The starting design is a nanobody that meets a glutaredoxin from Sanguibacter gelidistatuariae in two places: CDR1 and CDR2 rest against a helix, while CDR3 runs alongside a strand near the C-terminus. All structures and binding effects here are computed predictions, not experimental measurements.

Target: MVGTSAQTNRGDHVTTPTAPALTVTVVTANACHHCHDAIDVLMKNALSYQIDVREVPSSCAEGRELIATHRPPMSPLVLINGEYFSSGRLPRKKLRDYLNAHATPVVVDSDLTPQAARHHG

Starting nanobody: QVKLQESGGGLVQPGESLTLSCAVSVRLDSIFKVGWYRQAPGKQREMVASIIVGDSREYLDSVKGRFTVSRDNTKNTVKLQMNSLKPEDTAIYYCNAFQRRGGRLREYWGQGTQVTVSS

The two are predicted to dock like this:
């Protein structure tokens, strides 16, 4: 009768439909052209996919540890959820294919101009 | 709720300049992407220039070198400097912004400001 038997009590799967965002770590160096390019590409993809981009300087303790662990041949080092993805120029097709397969899409809610919305009411 | 209000449109001669301004009702550092679109009569709306968080900027190819998008966080405004205007730049120019909230982007539009390049 209440109509809430399965829905309300089992909200642990229903009320958190968003998968965690992928964490993309960019380990950067000073004056790095490919570092700017990588951030640029990632931020553009963040419009379509739920990714959190964090920039980590290679000069800080975390950055030094990541470089020591992964030993990338070039900067930047890019990790996704802690796993090696690329170094040097960020490969755009590889990134898009990876995000298509593993990332949750961003939902875009478009707010019509208030005037257009009010015309029908 | 984000409100966007454009100003600075008008009628100019080819080769002249205009500056469009968009007042944003929230702090700009809370906006994921902000920029300018335009729509000429009978054409689809097209992106002209934008700024994404991290200060990445993108331009329509036909306006590169002539148009510059910028933002002023202290005045909460986004500007479009339009130099060397051509008749094909004639359109209604709209401010557009995306605000991220969780796994959603909310898209907002201004009312538009007319730019007419004639002679």
């Amino acid at each position: 009768m209440v109509g809430t038997s399965a829905q309300t009590n089992r909200g642990d799967h229903v009320t958190t439909p968003t998968a965690p965002a992928l964490t993309v770590t960019v380990v950067t160096a000073n004056a790095c052209h490919h570092c700017h390019d990588a951030i640029d590409v990632l931020m553009k993809n963040a419009l379509s996919y739920q990714i959190d981009v964090r920039e980590v300087p290679s000069s800080c303790a975390e950055g030094r540890e990541l470089i020591a662990t992964h030993r990338p041949p070039m900067s930047p080092l890019v990790l996704i959820n802690g796993e090696y993805f690329s170094s040097g120029r960020l490969p755009r097709k590889k990134l898009r294919d990876y995000l298509n397969a593993h990332a949750t899409p961003v939902v875009v809610d478009s707010d019509l101009t208030p005037q257009a919305a009010r015309h029908h009411g | 709720q984000v409100k966007l209000q454009e100003s600075g449109g008008g009628l100019v001669q080819p080769g002249e300049s205009l500056t469009l301004s968009c007042a944003v009702s929230v702090r700009l550092d809370s906006i994921f992407k902000v920029g300018w679109y335009r729509q000429a009569p009978g054409k689809q709306r097209e992106m002209v220039a934008s700024i994404i968080v991290g200060d990445s900027r993108e331009y329509l190819d036909s306006v590169k070198g002539r148009f510059t998008v910028s933002r002023d966080n202290t005045k909460n405004t986004v500007k479009l400097q339009m130099n060397s205007l051509k008749p094909e730049d004639t359109a209604i120019y709209y401010c557009n912004a995306f605000q991220r909230r969780g796994g959603r982007l909310r898209e907002y539009w201004g009312q538009g400001t007319q730019v007419t390049v004639s002679s």

Numbering is sequential along each chain, not by an antibody scheme. The binder's Phe32, Lys33, Ile52 and Val53 cover the target's helical Met43, Lys44, Ala46 and Leu47, and its Ser56 hydrogen-bonds to target Asp40. In CDR3, Gly103, Leu105 and Glu107 pair through their backbones with the target's Val107-to-Asp111 stretch. Every change below is in the binder, made on the running best and compared with it.

Ser56→Asn leaves computed binding about level. Like serine, asparagine hydrogen-bonds to target Asp40, and it also leans against that residue. Either polar group seems adequate, and serine stays.

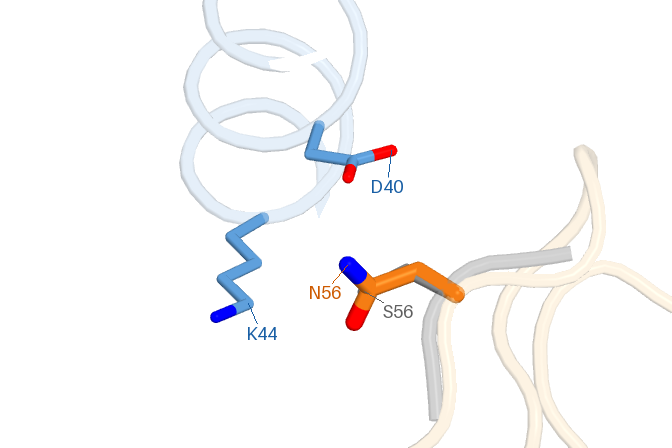
Ser56→Asn near target Asp40 and Lys44, with the old binder overlaid on the new pose, the old side chain gray, the new one orange and target residues blue. These views use one predicted model apiece and draw its polar contacts as dashes; some don't hold up in repeat predictions, and the text doesn't count them.

Lys33→Ala + Gly103→Ala is about as likely to bind, by the model, though in a different pose. Ala33 still touches target Leu47. Position 103 gives up its backbone hydrogen bond to target Val107 and only grazes target Met43, Val53 and Glu55. Neither change is kept.

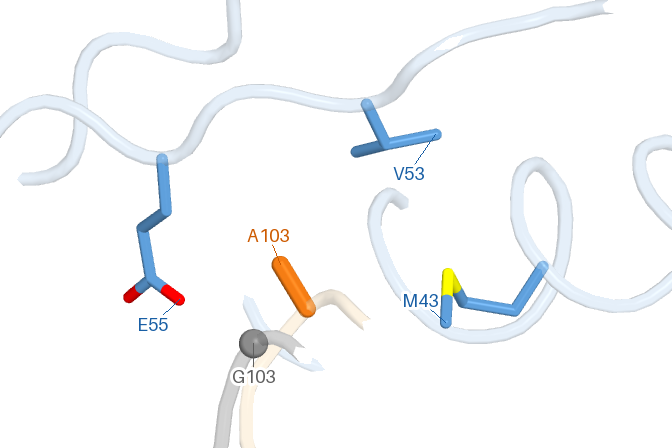
Gly103→Ala with target Met43, Val53 and Glu55, the old binder overlaid on the new pose.

Tyr108→Phe makes no real difference to predicted binding. Both rings lie against target Asp111, so the hydroxyl appears dispensable. The starting design remains the running best.

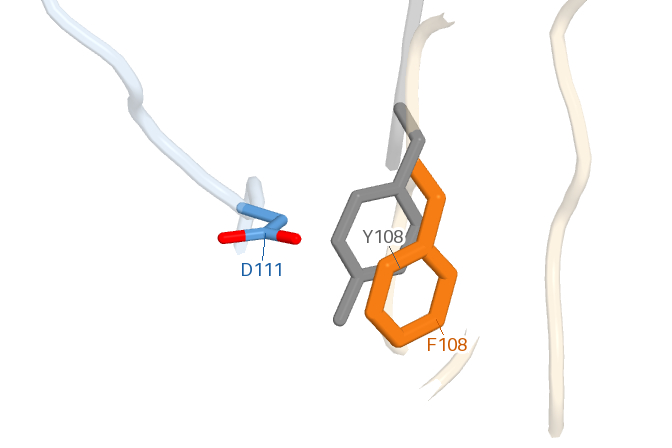
Tyr108→Phe beside target Asp111.

Gly54→Ser is predicted to boost binding. This CDR2 glycine has no steady contact with the target, whereas serine, in a shifted pose, hydrogen-bonds to target Asp40 and touches Met43. A small hydroxyl side chain plausibly suits a spot where a carboxylate sits next to a nonpolar patch. This mutant becomes the running best.

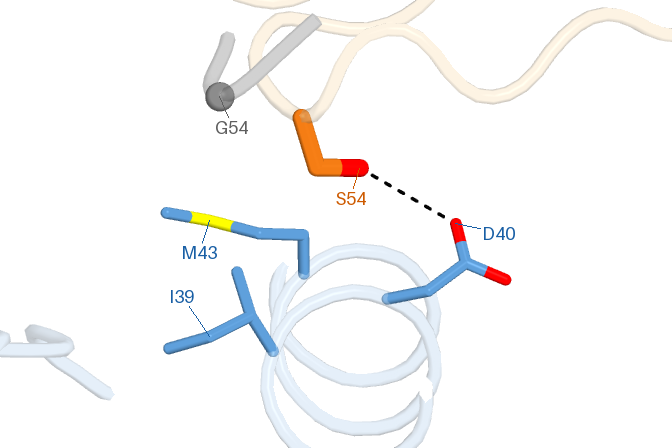
Gly54→Ser with target Ile39, Asp40 and Met43.

With Leu105→Ile, the modelled interface deteriorates sharply, and no reliable pose emerges. The leucine nestles among target Leu47, Val106 and Val108 while its backbone bonds to Val107 and Asp109, linking the helix and strand sites. Isoleucine is similarly hydrophobic but branches closer to the backbone, so shape is the likely problem. Leucine stays.

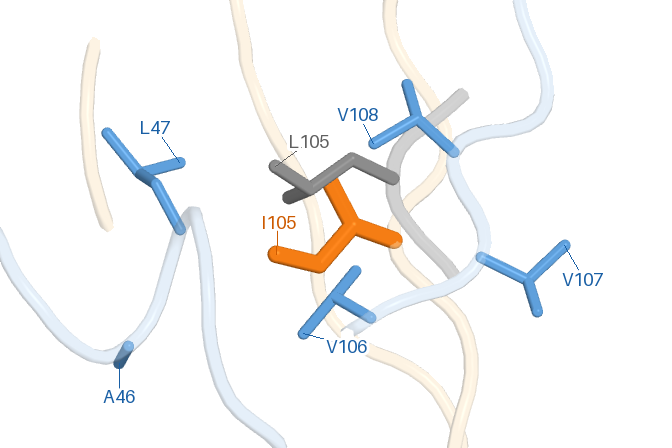
Leu105→Ile with target Ala46, Leu47, Val106, Val107 and Val108.

Ser54→Phe is predicted to diminish binding. The ring reaches target Ile39 but gives up serine's contacts with Asp40 and Met43. The pose shifts, and binder Ile52 also leaves Met43. A new contact between binder Gln111 and target Gln115 apparently cannot compensate, so serine is retained.

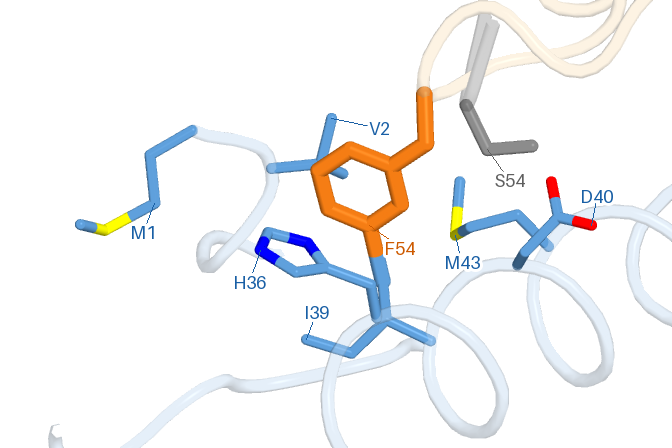
Ser54→Phe with target His36, Ile39, Asp40 and Met43, plus Met1 and Val2.

For Ile52→Arg + Arg106→Asn, computed binding goes down steeply, with no dependable placement of the binder. In the running best, Ile52 rests on target Met43 and Lys44, and Arg106 touches target Asp109 and forms a salt bridge with Asp111. A positive charge near Lys44 could be unwelcome, as could losing the bridge, but the pair cannot separate these effects. Both changes are dropped.

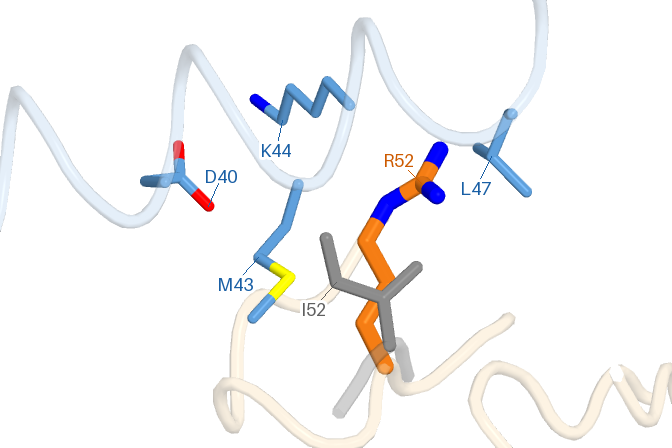
Ile52→Arg with target Asp40, Met43, Lys44 and Leu47, the mutant overlaid on the earlier pose.

Arg106→Tyr holds computed binding roughly steady. Tyrosine keeps the contact with target Asp109 but cannot form the salt bridge to Asp111. That bridge therefore looks nonessential, at least with a large side chain in its place. Arginine stays.

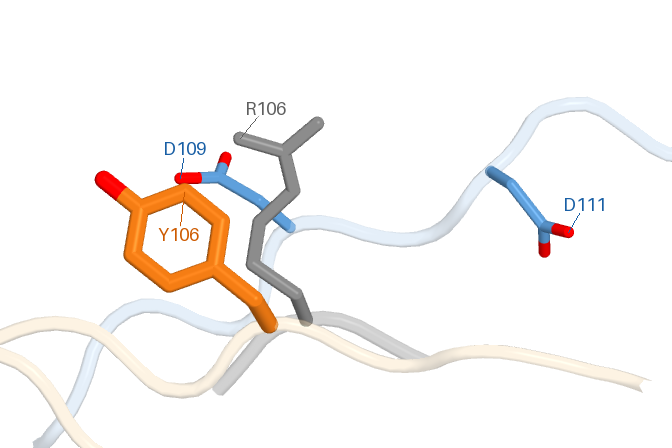
Arg106→Tyr beside target Asp109 and Asp111.

Val34→Ala + Gly103→Pro is more likely to bind, by the model. Position 34 has no steady target contact before or after. Proline keeps the backbone bond to target Val107 and adds contact with Gln50, while binder Phe32 loses target Leu47 and binder Leu105 loses target Val108. Proline may stiffen CDR3 in a useful shape, but an indirect effect of Ala34 is also possible. Both go into the running best.

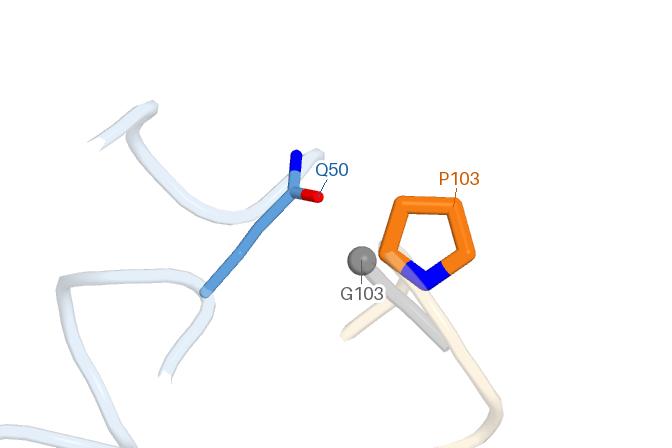
Gly103→Pro next to target Gln50.

Glu58→Phe + Pro103→Val is predicted to diminish binding greatly, and the model cannot settle on a pose. Glu58 has no steady target contact to lose, while Pro103 touches target Gln50 and bonds to the Val107 backbone. Removing the proline's constraint is one possible cause, though the new aromatic ring could also be responsible. Neither is carried forward.

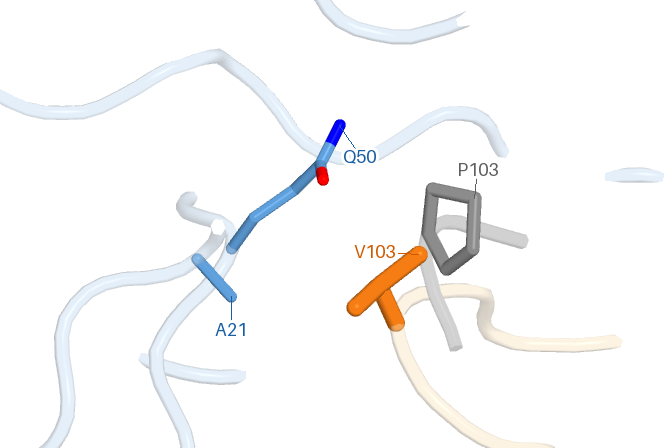
Pro103→Val with target Ala21 and Gln50.

With Phe32→Leu, the modelled interface improves. In the running best, this CDR1 phenylalanine lies on target Met43 and Ala46, whereas leucine sits on Ala46 and Leu47. The pose shifts, and binder Arg100 takes over the contact with target Gln50 from Pro103. The smaller, flexible side chain probably lets the binder settle more comfortably against the helix. This is the new running best.

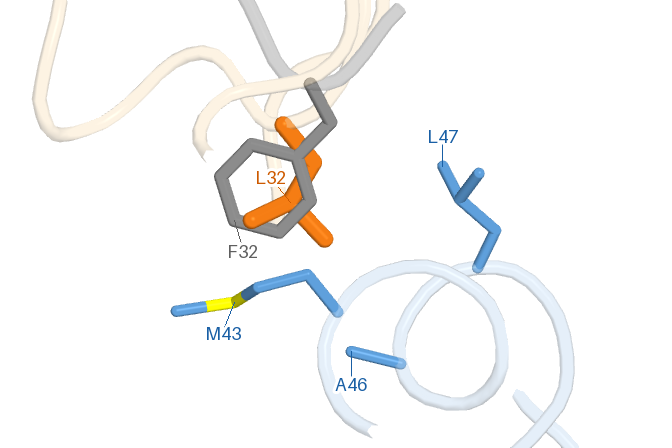
Phe32→Leu with target Met43, Ala46 and Leu47.

Ser54→Asp + Pro103→Ala is far less likely to bind, by the model. By now Ser54 touches target Ile39, Asp40 and Met43, hydrogen-bonds to Asp40, and has a backbone-mediated bond with His36. Aspartate keeps only Ile39 and comes close to the like-charged target Glu55, while Ala103 preserves the backbone bond to target Val107. New salt bridges, binder Glu58 to target Lys44 and binder Arg104 to target Asp109, do not rescue it. The contacts point toward the aspartate, though losing proline may contribute. Both changes are discarded.

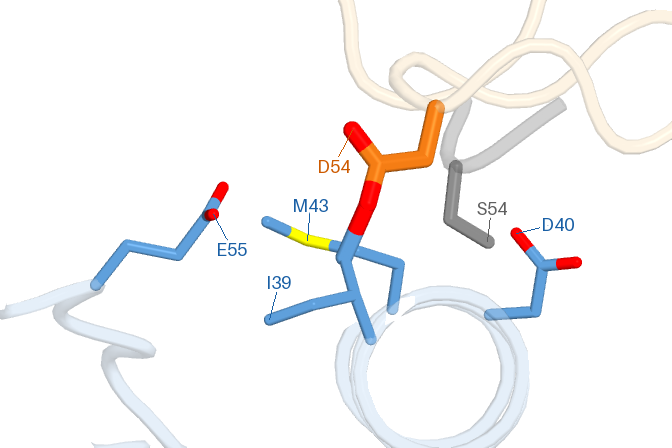
Ser54→Asp with target Ile39, Asp40, Met43 and Glu55.

Glu107→Lys has little effect on computed binding. The glutamate's backbone bond to target Asp109 disappears, lysine merely brushes target Asp111 and Leu112, and binder Ser54 loses target Met43. The contacts do not explain why these losses cost so little. Glutamate stays.

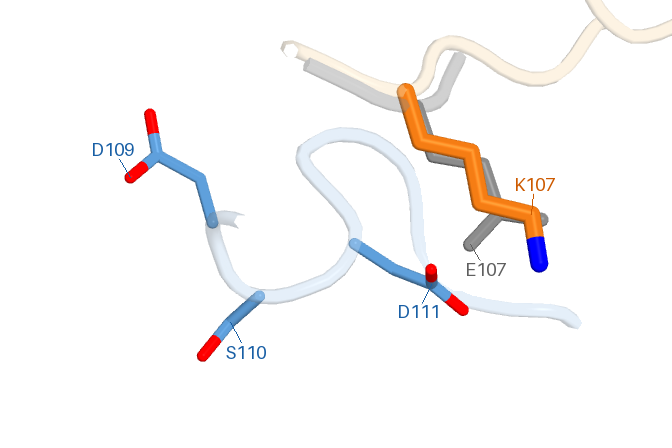
Glu107→Lys with target Asp109, Ser110 and Asp111.

Ile52→Glu + Arg100→Tyr comes out about even in predicted binding, with a shifted pose. Position 52 moves from target Lys44 to Leu47. Arg100 touches target Gln50, bonds to the Ile51 backbone and forms a salt bridge with Asp52. Tyrosine keeps only the Ile51 bond from that set, adding another to the target's Val53 backbone and lying against Met43 and Ala46.

Elsewhere, binder Leu32, Phe98 and Pro103 gain target Met43, Val108 and Ala21, respectively. Binder Val53 loses Met43, and Ser54 loses Ile39 and its bond to Asp40. Gains and losses seem to cancel, and the running best stands.

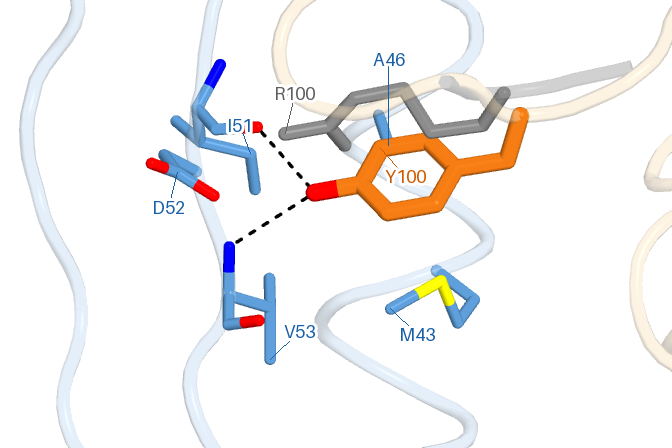
Arg100→Tyr with target Met43, Ala46, Ile51, Asp52 and Val53, the old binder overlaid on the new pose.

Ser54→Gly makes computed binding go down dramatically. Glycine retains none of serine's steady contacts with target His36, Ile39, Asp40 and Met43. The pose shifts, and binder Ser56 loses its own bond to Asp40. This reversal suggests that Ser54 holds the CDR2 tip against the helix, so it stays.

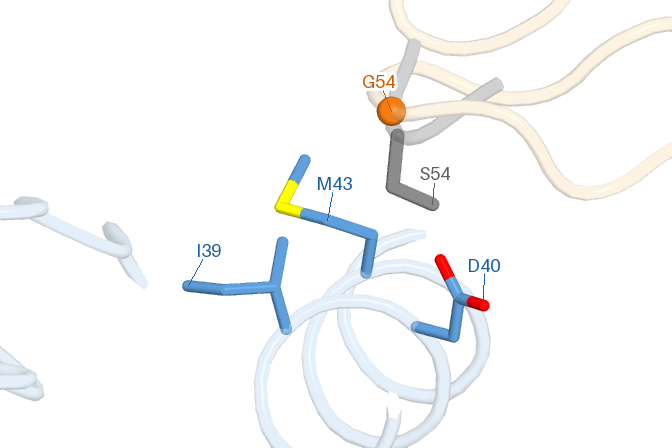
Ser54→Gly with target Ile39, Asp40 and Met43.

Under Pro103→Phe + Arg104→Phe, the modelled interface deteriorates badly. Phe103 trades the backbone bond to target Val107 for contact and a backbone-mediated bond with Gln50. Phe104 keeps arginine's contact with target Val107 and adds Asp109. Binder Ile52 and Phe98 gain target Met43 and Val108, but binder Ser56 loses its bond to Asp40. The added packing may come at the expense of strand pairing, though neither ring can be singled out. The pair is dropped.

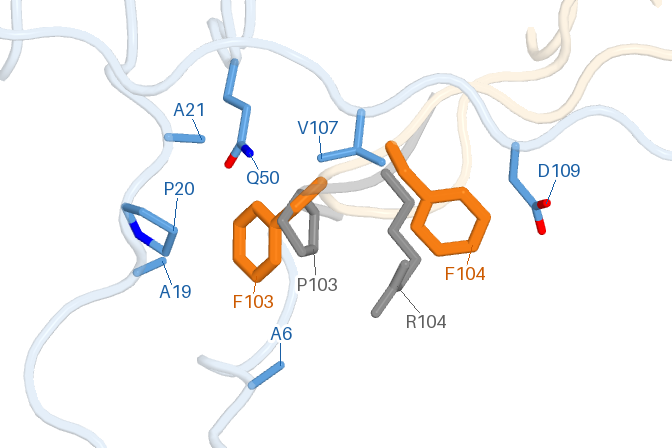
Pro103→Phe + Arg104→Phe with nearby target residues including Ala21, Gln50, Val107 and Asp109.

Ser54→Thr leaves the modelled interface about as good as before. Threonine reproduces serine's contacts with target His36, Ile39, Asp40 and Met43, including the hydrogen bonds, so there appears to be room for its methyl group. Binder Arg104 gains a salt bridge to target Asp109, and binder Glu107 and Tyr108 engage target Asp111, without a clear benefit. Serine is kept.

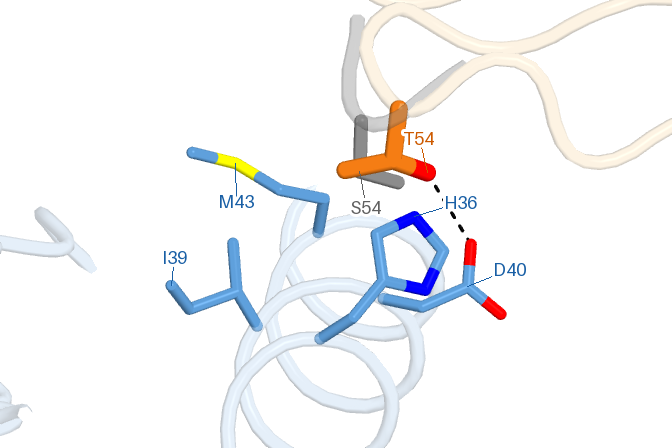
Ser54→Thr with target His36, Ile39, Asp40 and Met43.

The best design overall carries Phe32→Leu + Val34→Ala + Gly54→Ser + Gly103→Pro. It is predicted to bind far better than the start, and its interface is modelled with confidence.

Final nanobody: QVKLQESGGGLVQPGESLTLSCAVSVRLDSILKAGWYRQAPGKQREMVASIIVSDSREYLDSVKGRFTVSRDNTKNTVKLQMNSLKPEDTAIYYCNAFQRRGPRLREYWGQGTQVTVSS

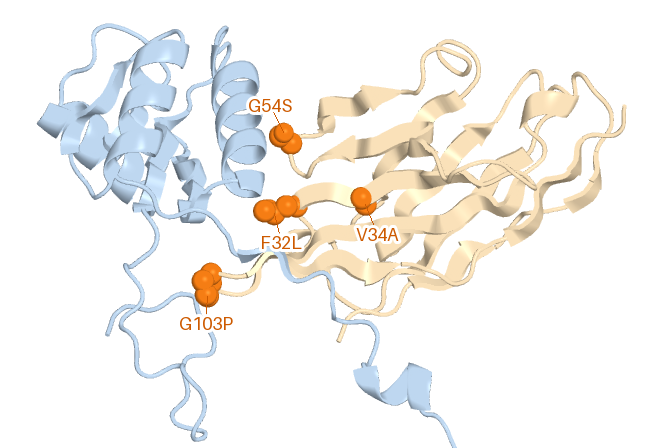
The final complex, with the target pale blue, the binder pale orange and the side chains that differ from the start as orange spheres.

Against this target, the predictions favor a binder that holds both the helix and the strand. On the helix, binder position 54 wants a small hydroxyl side chain, serine or threonine, that can bond to target Asp40 while fitting against Ile39 and Met43. Serine or asparagine at binder position 56 supports that grip. At binder position 32, leucine on target Ala46 and Leu47 is preferred to phenylalanine.

On the strand, the predictions favor backbone pairing with target Val107 and Asp109, with binder Leu105 reaching across to target Leu47 and Val106. Binder Pro103 is favored together with Ala34, although their separate contributions are unknown. Binder positions 106 to 108 tolerate some substitutions, and extra salt bridges to the target's aspartates do not reliably improve computed binding.

The clearest things to avoid in the binder are isoleucine at 105 and glycine or phenylalanine at 54. Aspartate at 54, arginine at 52, and valine or phenylalanine at 103 are also suspect, but each is modelled only alongside another change.